A tryptophan on one helix of the self-protective colicin-like immunity protein from Nocardiopsaceae offers a binder a broad aromatic surface, flanked by tyrosines and acidic loops. Our starting point is a 90-residue helical minibinder. All structures and outcomes here come from computer prediction, and real binding may differ.

Target sequence: MSSAPVAPYVELCRQFVRGGMTASCFESLFLVMYKSEMRELESHYSDMAELFWAVDAYCPDPDIRDSSDLDEEQLRSAARGFVEAVQGEV

Starting binder: RRRRYRRIRIFEFFRRIFSLIEKFRFFGFGEEPFREFLEEYLELLLEYKREIESSSSDEEESDAFARFRRKFREIFNEFLAEIARRRRRQ

Modelled complex:
Amino acid sequence: MSSAPVAPYVELCRQFVRGGMTASCFESLFLVMYKSEMRELESHYSDMAELFWAVDAYCPDPDIRDSSDLDEEQLRSAARGFVEAVQGEV
Amino acid sequence: RRRRYRRIRIFEFFRRIFSLIEKFRFFGFGEEPFREFLEEYLELLLEYKREIESSSSDEEESDAFARFRRKFREIFNEFLAEIARRRRRQ
């Protein structure tokens, strides 16, 4: 599939935002994809990093989550922000 | 309770950033920016190690990790910004 390198991440985020996968699944898939990403991301390096930091901050357990962590809805908001940032610039 | 999560969280964080650093090493991205980033990263590791060695409580250890994570995010984001700037000039 010849597509912009960022496109799979946009689709992943859309599926999560729309409720098509769990936050745990989204976290796992994003981390695998990003860790193995070998293509040039050019203007999207910072967008990807911001999403990575949100995923890294995600804590599913409210009993152990601290003020610097994200809950599921905050993670979903970050994923939505990523889609808007990438597509809003197009 | 929170002690086990904290250890897992710290371990996973280091696994994630090690994978990211290895990725950029394999790409051979601009040698000067990567060398500068690596020097800063090693200094942060030494600072973190000293803070952990002098810590006498779980809270002090947690604060040391939070400082390391925040500073690593700063230098990593600056490294990515420098990579993006150099790519635009080409």
């Amino acid at each position: 599939m010849s597509s912009a390198p960022v496109a799979p991440y946009v689709e992943l985020c859309r599926q999560f935002v729309r409720g098509g996968m769990t936050a745990s699944c989204f976290e796992s898939l994003f981390l695998v994809m990003y860790k193995s990403e070998m293509r040039e991301l050019e203007s999207h390096y910072s967008d990807m990093a911001e999403l990575f930091w949100a995923v890294d901050a995600y804590c599913p357990d409210p009993d152990i989550r601290d003020s610097s962590d994200l809950d599921e809805e905050q993670l979903r908001s970050a994923a939505r922000g990523f889609v808007e940032a990438v597509q809003g610039e197009v | 309770r929170r002690r086990r999560y904290r250890r897992i969280r710290i371990f996973e964080f280091f696994r994630r950033i090690f994978s990211l650093i290895e990725k950029f090493r394999f790409f051979g991205f601009g040698e000067e920016p990567f060398r500068e980033f690596l020097e800063e990263y090693l200094e942060l590791l030494l600072e973190y190690k000293r803070e952990i060695e002098s810590s006498s409580s779980d809270e002090e250890e947690s604060d040391a990790f939070a400082r390391f994570r925040r500073k690593f995010r700063e230098i990593f984001n600056e490294f990515l910004a420098e990579i993006a700037r150099r790519r635009r000039r080409q």

The binder's first helix runs from the target's Ile64 to its Tyr34, while the third covers the target's Trp53 and Tyr45. Each candidate carries substitutions in the binder and is compared with the template, the best design so far.

How do p.Arg2Glu and p.Phe72Ala fare together?

Prediction: The candidate ranks far worse, with no reliable placement on the target. Binder Arg2 hydrogen-bonds to the target's Asp63 backbone and touches its Ile64, while Phe72 rests on target Trp53. Bringing negative charge to an acidic loop could hurt, as could removing an aromatic ring.

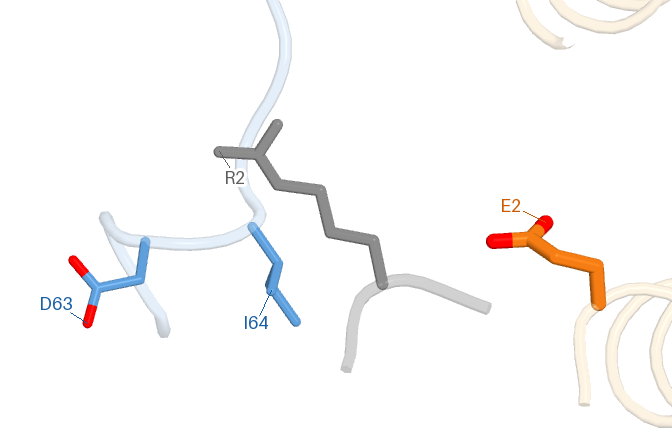
Binder p.Arg2Glu overlaid on the template's pose near target Asp63 and Ile64, with the old side chain gray, the new one orange and target residues blue. Each close-up shows one of several predicted models, with close polar atoms joined by dashes; the text counts only contacts that most of the models share.

What about p.Phe72Trp with p.Ala84Ile?

Prediction: This pair ranks far worse, and its position is uncertain. Tryptophan may be too bulky where Phe72 meets target Trp53. Isoleucine also enlarges Ala84, which only grazes target Glu42 and Tyr45, so the cause is unclear.

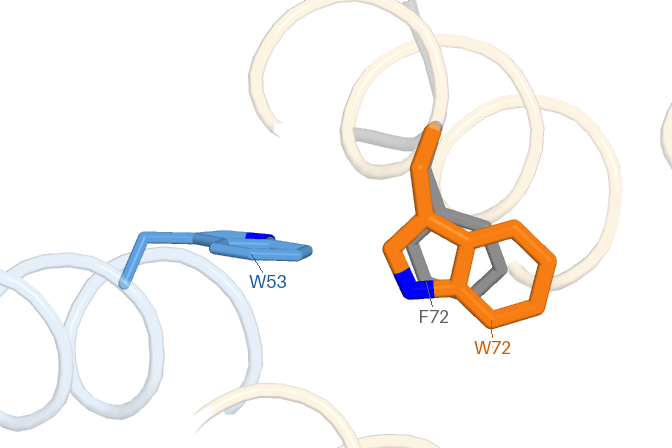
Binder p.Phe72Trp overlaid on the template's pose beside target Trp53.

What happens with p.Arg2Lys and p.Phe76Trp?

Prediction: The ranking is far worse, with no dependable model of the complex. Lysine preserves the positive charge beside target Asp63. Enlarging Phe76, which lies against target Trp53, looks like the greater disturbance.

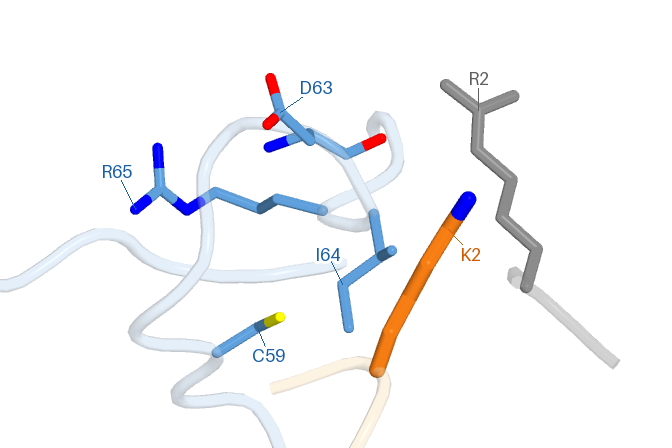
Binder p.Arg2Lys overlaid on the template's pose near target Asp63 and Ile64.

How does p.Tyr5Arg combine with p.Leu80Ile?

Prediction: The candidate ranks far better and becomes the template. Where Tyr5 leaned on target Cys59 and Ile64, Arg5 forms salt bridges with Asp61 and Asp63, a natural match for this acidic loop. Ile80 keeps leucine's contact with target Tyr45 and adds Ala49. Binder Arg9 also gains contact with target Cys59 and a hydrogen bond to the Ala57 backbone, while binder Arg69 loses its bond to the Trp53 backbone. Either substitution, or both, could explain the gain.

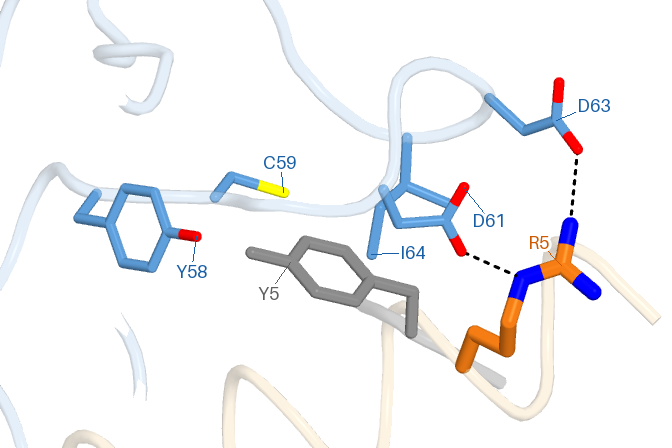
Binder p.Tyr5Arg with target Cys59, Asp61, Asp63 and Ile64.

Next, what do p.Arg73Tyr and p.Asn77Ala do?

Prediction: Together they rank far worse, leaving the binder without a clear position. In the template, Arg73 lies against target Trp53 and Asn77 hydrogen-bonds to it. Alanine cannot make that side-chain bond, and a rigid tyrosine may fit less easily than a flexible arginine.

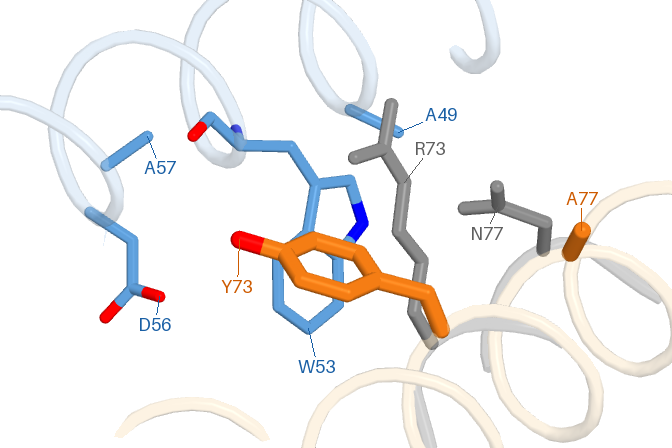
Binder p.Arg73Tyr and p.Asn77Ala overlaid on the template's pose around target Trp53.

Where does p.Arg5His with p.Phe72Leu land?

Prediction: It ranks far worse, and no trustworthy complex emerges. Histidine is shorter than arginine and mostly uncharged, making it a poor partner for target Asp61 and Asp63. Leucine, meanwhile, offers target Trp53 no ring. Both losses may matter.

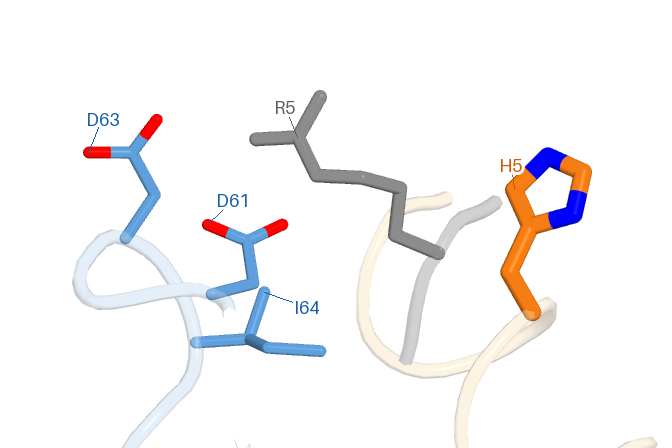
Binder p.Arg5His overlaid on the template's pose near target Asp61, Asp63 and Ile64.

What follows from p.Lys23His and p.Phe29Gln?

Prediction: A far worse ranking. Binder Lys23 hydrogen-bonds to the target's Tyr34 backbone and lies along its Lys35 and Met38, whereas His23 touches Glu37 and bonds to that backbone instead. Gln29 gives up phenylalanine's faint contact with target Glu40 and Tyr45. The cost may lie in the lost nonpolar packing.

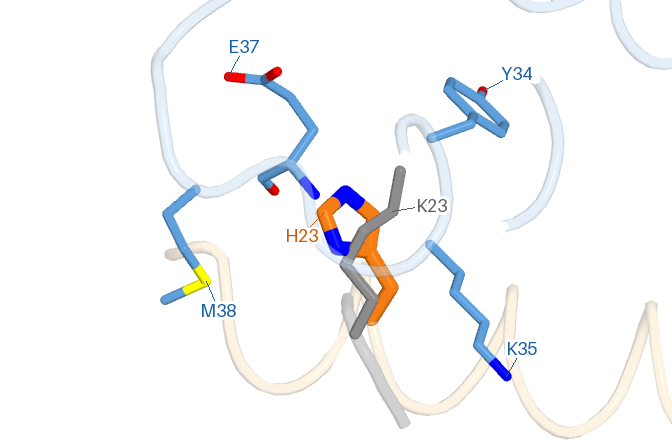
Binder p.Lys23His with target Tyr34, Lys35, Glu37 and Met38.

How about p.Arg73Lys plus p.Ala84Glu?

Prediction: This one ranks better, and both substitutions enter the template. Lys73 lies against target Trp53 as arginine did. Ala84 touched target Tyr45, while the longer Glu84 reaches Ser43 and hydrogen-bonds to Ser46. A carboxylate suits these polar residues and plausibly helps, though its effect is not isolated.

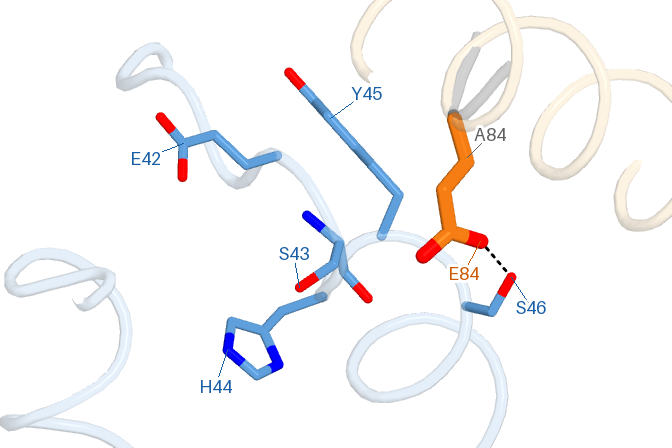
Binder p.Ala84Glu with target Ser43, Tyr45 and Ser46.

What is the effect of p.Arg2Lys with p.Ser19Asp?

Prediction: The ranking is about level, so the template stays. Lys2 keeps the contact with target Ile64 and also touches Asp63. Asp19 adds a salt bridge to serine's contact with target Lys35, with no net benefit. Since lysine is tolerated here, Trp76 looks the likelier problem in the earlier pairing, although the template has since changed.

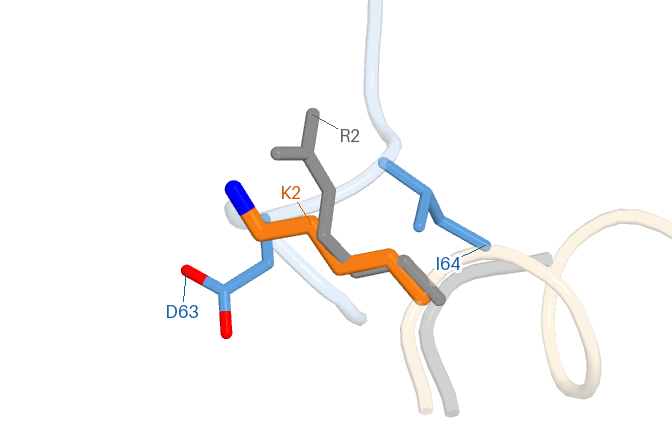
Binder p.Arg2Lys beside target Asp63 and Ile64.

And p.Leu20Ala together with p.Asp63Ala?

Prediction: The pair ranks far worse and cannot be placed with confidence. Binder Leu20 nestles against target Tyr34 and Phe52, where alanine would probably leave a gap. The binder's own Asp63 has no lasting contact with the target, though it could matter to the fold.

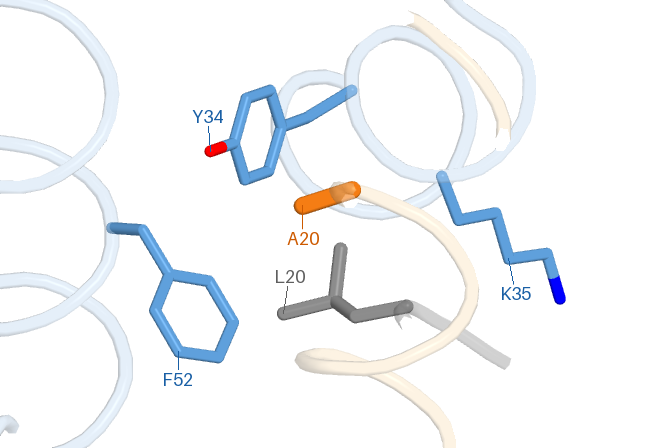
Binder p.Leu20Ala overlaid on the template's pose near target Tyr34 and Phe52.

How does p.Ser19Asp do alongside p.Glu53Ala?

Prediction: It ranks much like the template, which is retained. Asp19 again bridges to target Lys35, and binder position 53 makes no persistent target contact with either side chain. Binder Lys23 gains packing on target Tyr34 and a bond to the Glu37 backbone, while binder Arg69 slips off Trp53. These shifts may offset each other.

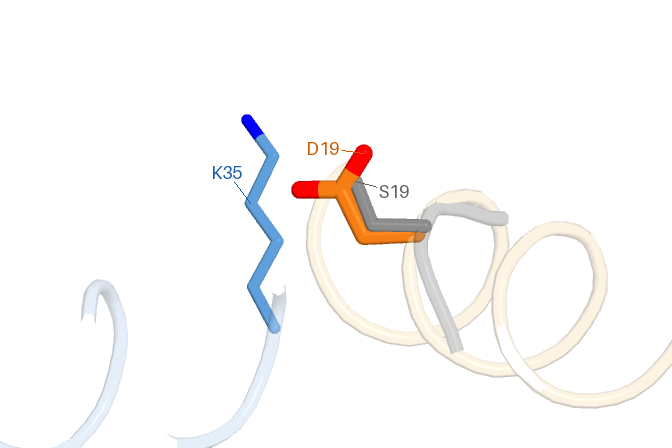
Binder p.Ser19Asp beside target Lys35.

What comes of p.Arg9Met and p.Arg87Ser?

Prediction: They rank far worse, with the binding arrangement unresolved. Binder Arg9 hydrogen-bonds to the backbones of target Asp56 and Ala57, touches Cys59 and pairs with Asp69. Binder Arg87 forms a salt bridge with target Glu40. Neither replacement is charged, so anchors at both ends of the site are probably lost.

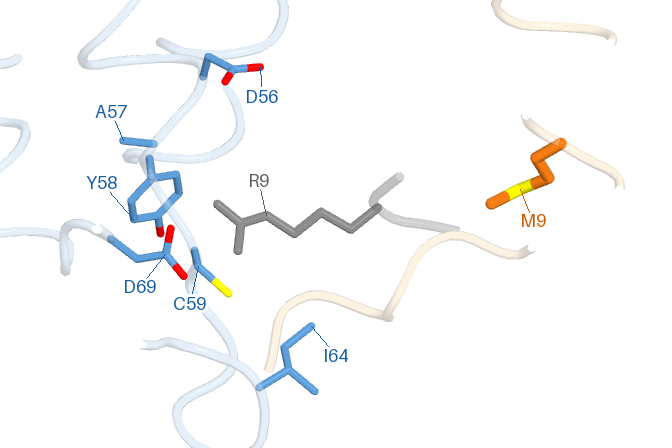
Binder p.Arg9Met overlaid on the template's pose near target Asp56, Ala57, Cys59 and Asp69.

What if p.Glu12Gln accompanies p.Ser19Asp?

Prediction: The result ranks better and is carried forward as the template. Asp19 makes the same salt bridge to target Lys35 as in the candidates that ranked level, and neither Glu12 nor Gln12 holds a target contact. Contacts alone therefore do not explain the gain. Removing a negative charge near an acidic target may help.

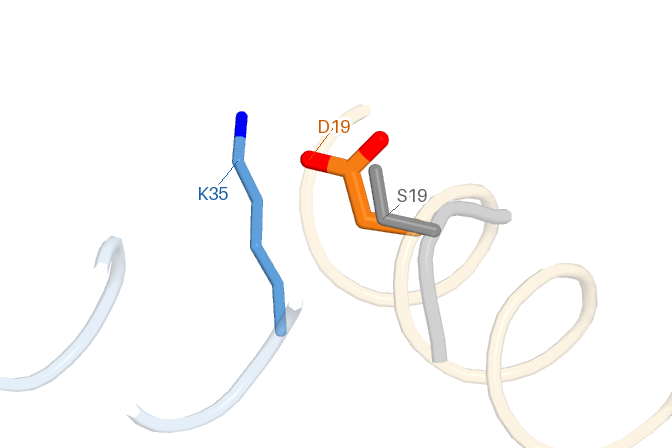
Binder p.Ser19Asp with target Lys35.

How do p.Ile80Ser and p.Ile83Phe compare with the template?

Prediction: They rank far worse. Ile80 sits against target Tyr45 and Ala49, which the small, polar Ser80 only brushes. Phe83 keeps isoleucine's contact with Tyr45, and binder Phe24 joins it. Farther off, binder Lys23 and Arg69 gain bonds to the target backbone, but contacts with target Ile64 and Lys35 are lost. Poorer filling at position 80 is a plausible cause.

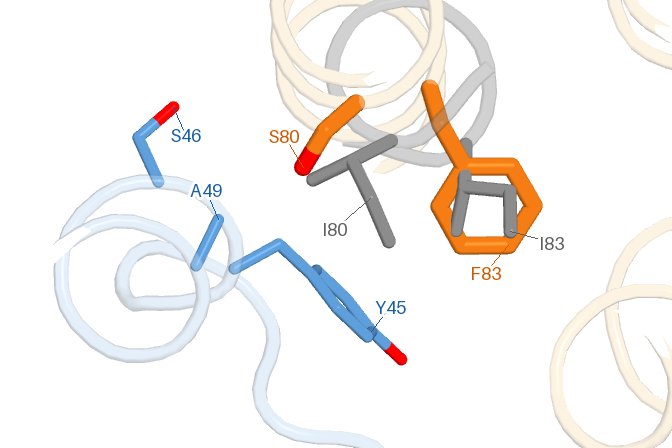
Binder p.Ile80Ser and p.Ile83Phe with target Tyr45, Ser46 and Ala49.

What do p.Asp19Ala and p.Phe76Ile bring?

Prediction: Their ranking is far worse. Ala19 still touches target Lys35 but has no salt bridge, and binder Lys23 loses contact with target Lys35 and Met38. Ile76 still meets target Trp53, though without a flat ring. Since adding the Asp19 bridge made little difference in some earlier pairings, the missing ring may matter more.

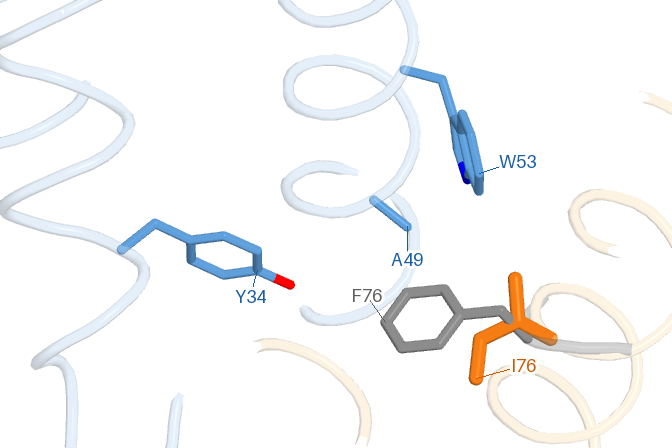
Binder p.Phe76Ile with target Tyr34, Ala49 and Trp53.

How does p.Leu20Glu fare with p.Lys23Arg?

Prediction: The combination ranks far worse, despite both new side chains hydrogen-bonding to target Tyr34. Glu20 keeps leucine's contacts with target Tyr34 and Phe52, but placing a charge between aromatic rings is probably costly. Arg23 lacks lysine's packing on target Lys35 and Met38, and binder Arg87 no longer lies against target Glu40.

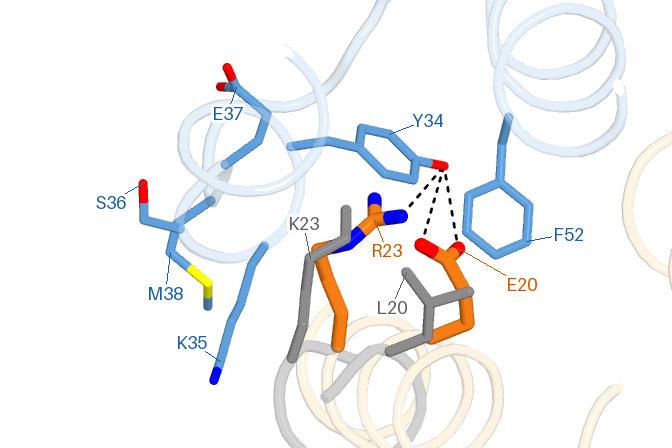
Binder p.Leu20Glu and p.Lys23Arg with target Tyr34, Lys35, Met38 and Phe52.

The best design overall carries p.Tyr5Arg, p.Glu12Gln, p.Ser19Asp, p.Arg73Lys, p.Leu80Ile and p.Ala84Glu. It ranks far better than the start, and its interface is predicted with confidence.

Final binder: RRRRRRRIRIFQFFRRIFDLIEKFRFFGFGEEPFREFLEEYLELLLEYKREIESSSSDEEESDAFARFRRKFKEIFNEFIAEIERRRRRQ

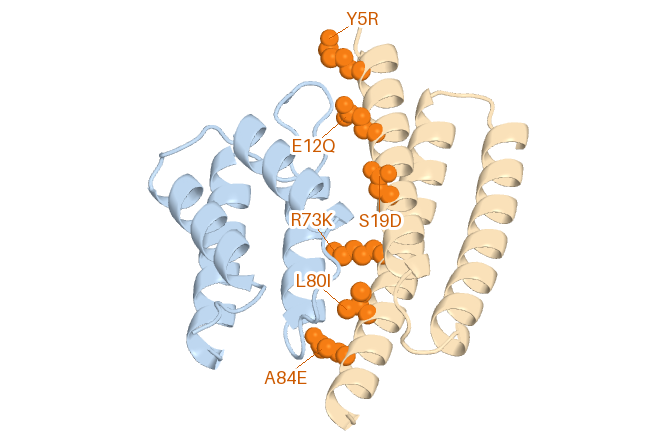
The final complex, with the target pale blue, the binder pale orange and side chains that differ from the start as orange spheres.

So what does this target want? The predictions favor a close wrap around its Trp53, built from binder Phe13, Phe72 and Phe76, the long chains of Arg69 and Lys73, and a hydrogen bond from Asn77. They also favor nonpolar filling beside it, with binder Leu20 against target Tyr34 and Phe52, Lys23's long chain along Met38, and Ile80 and Ile83 against Tyr45.

Around that core, the preferred designs match the target's charges. Binder Arg5 pairs with target Asp61 and Asp63, Arg9 with Asp69, Arg16 with Glu27 and Asp56, and Arg87 with Glu40. Acidic binder residues fit where they have a partner, as Asp19 does with target Lys35 and Glu84 with target Ser46.

Because the substitutions came in pairs, individual effects remain inferences. Still, the predictions argue against resizing Phe72 or Phe76, shrinking or charging Leu20, replacing Lys23 with histidine or arginine, putting a small polar residue at position 80, or stripping positive charge from positions that face the acidic loops.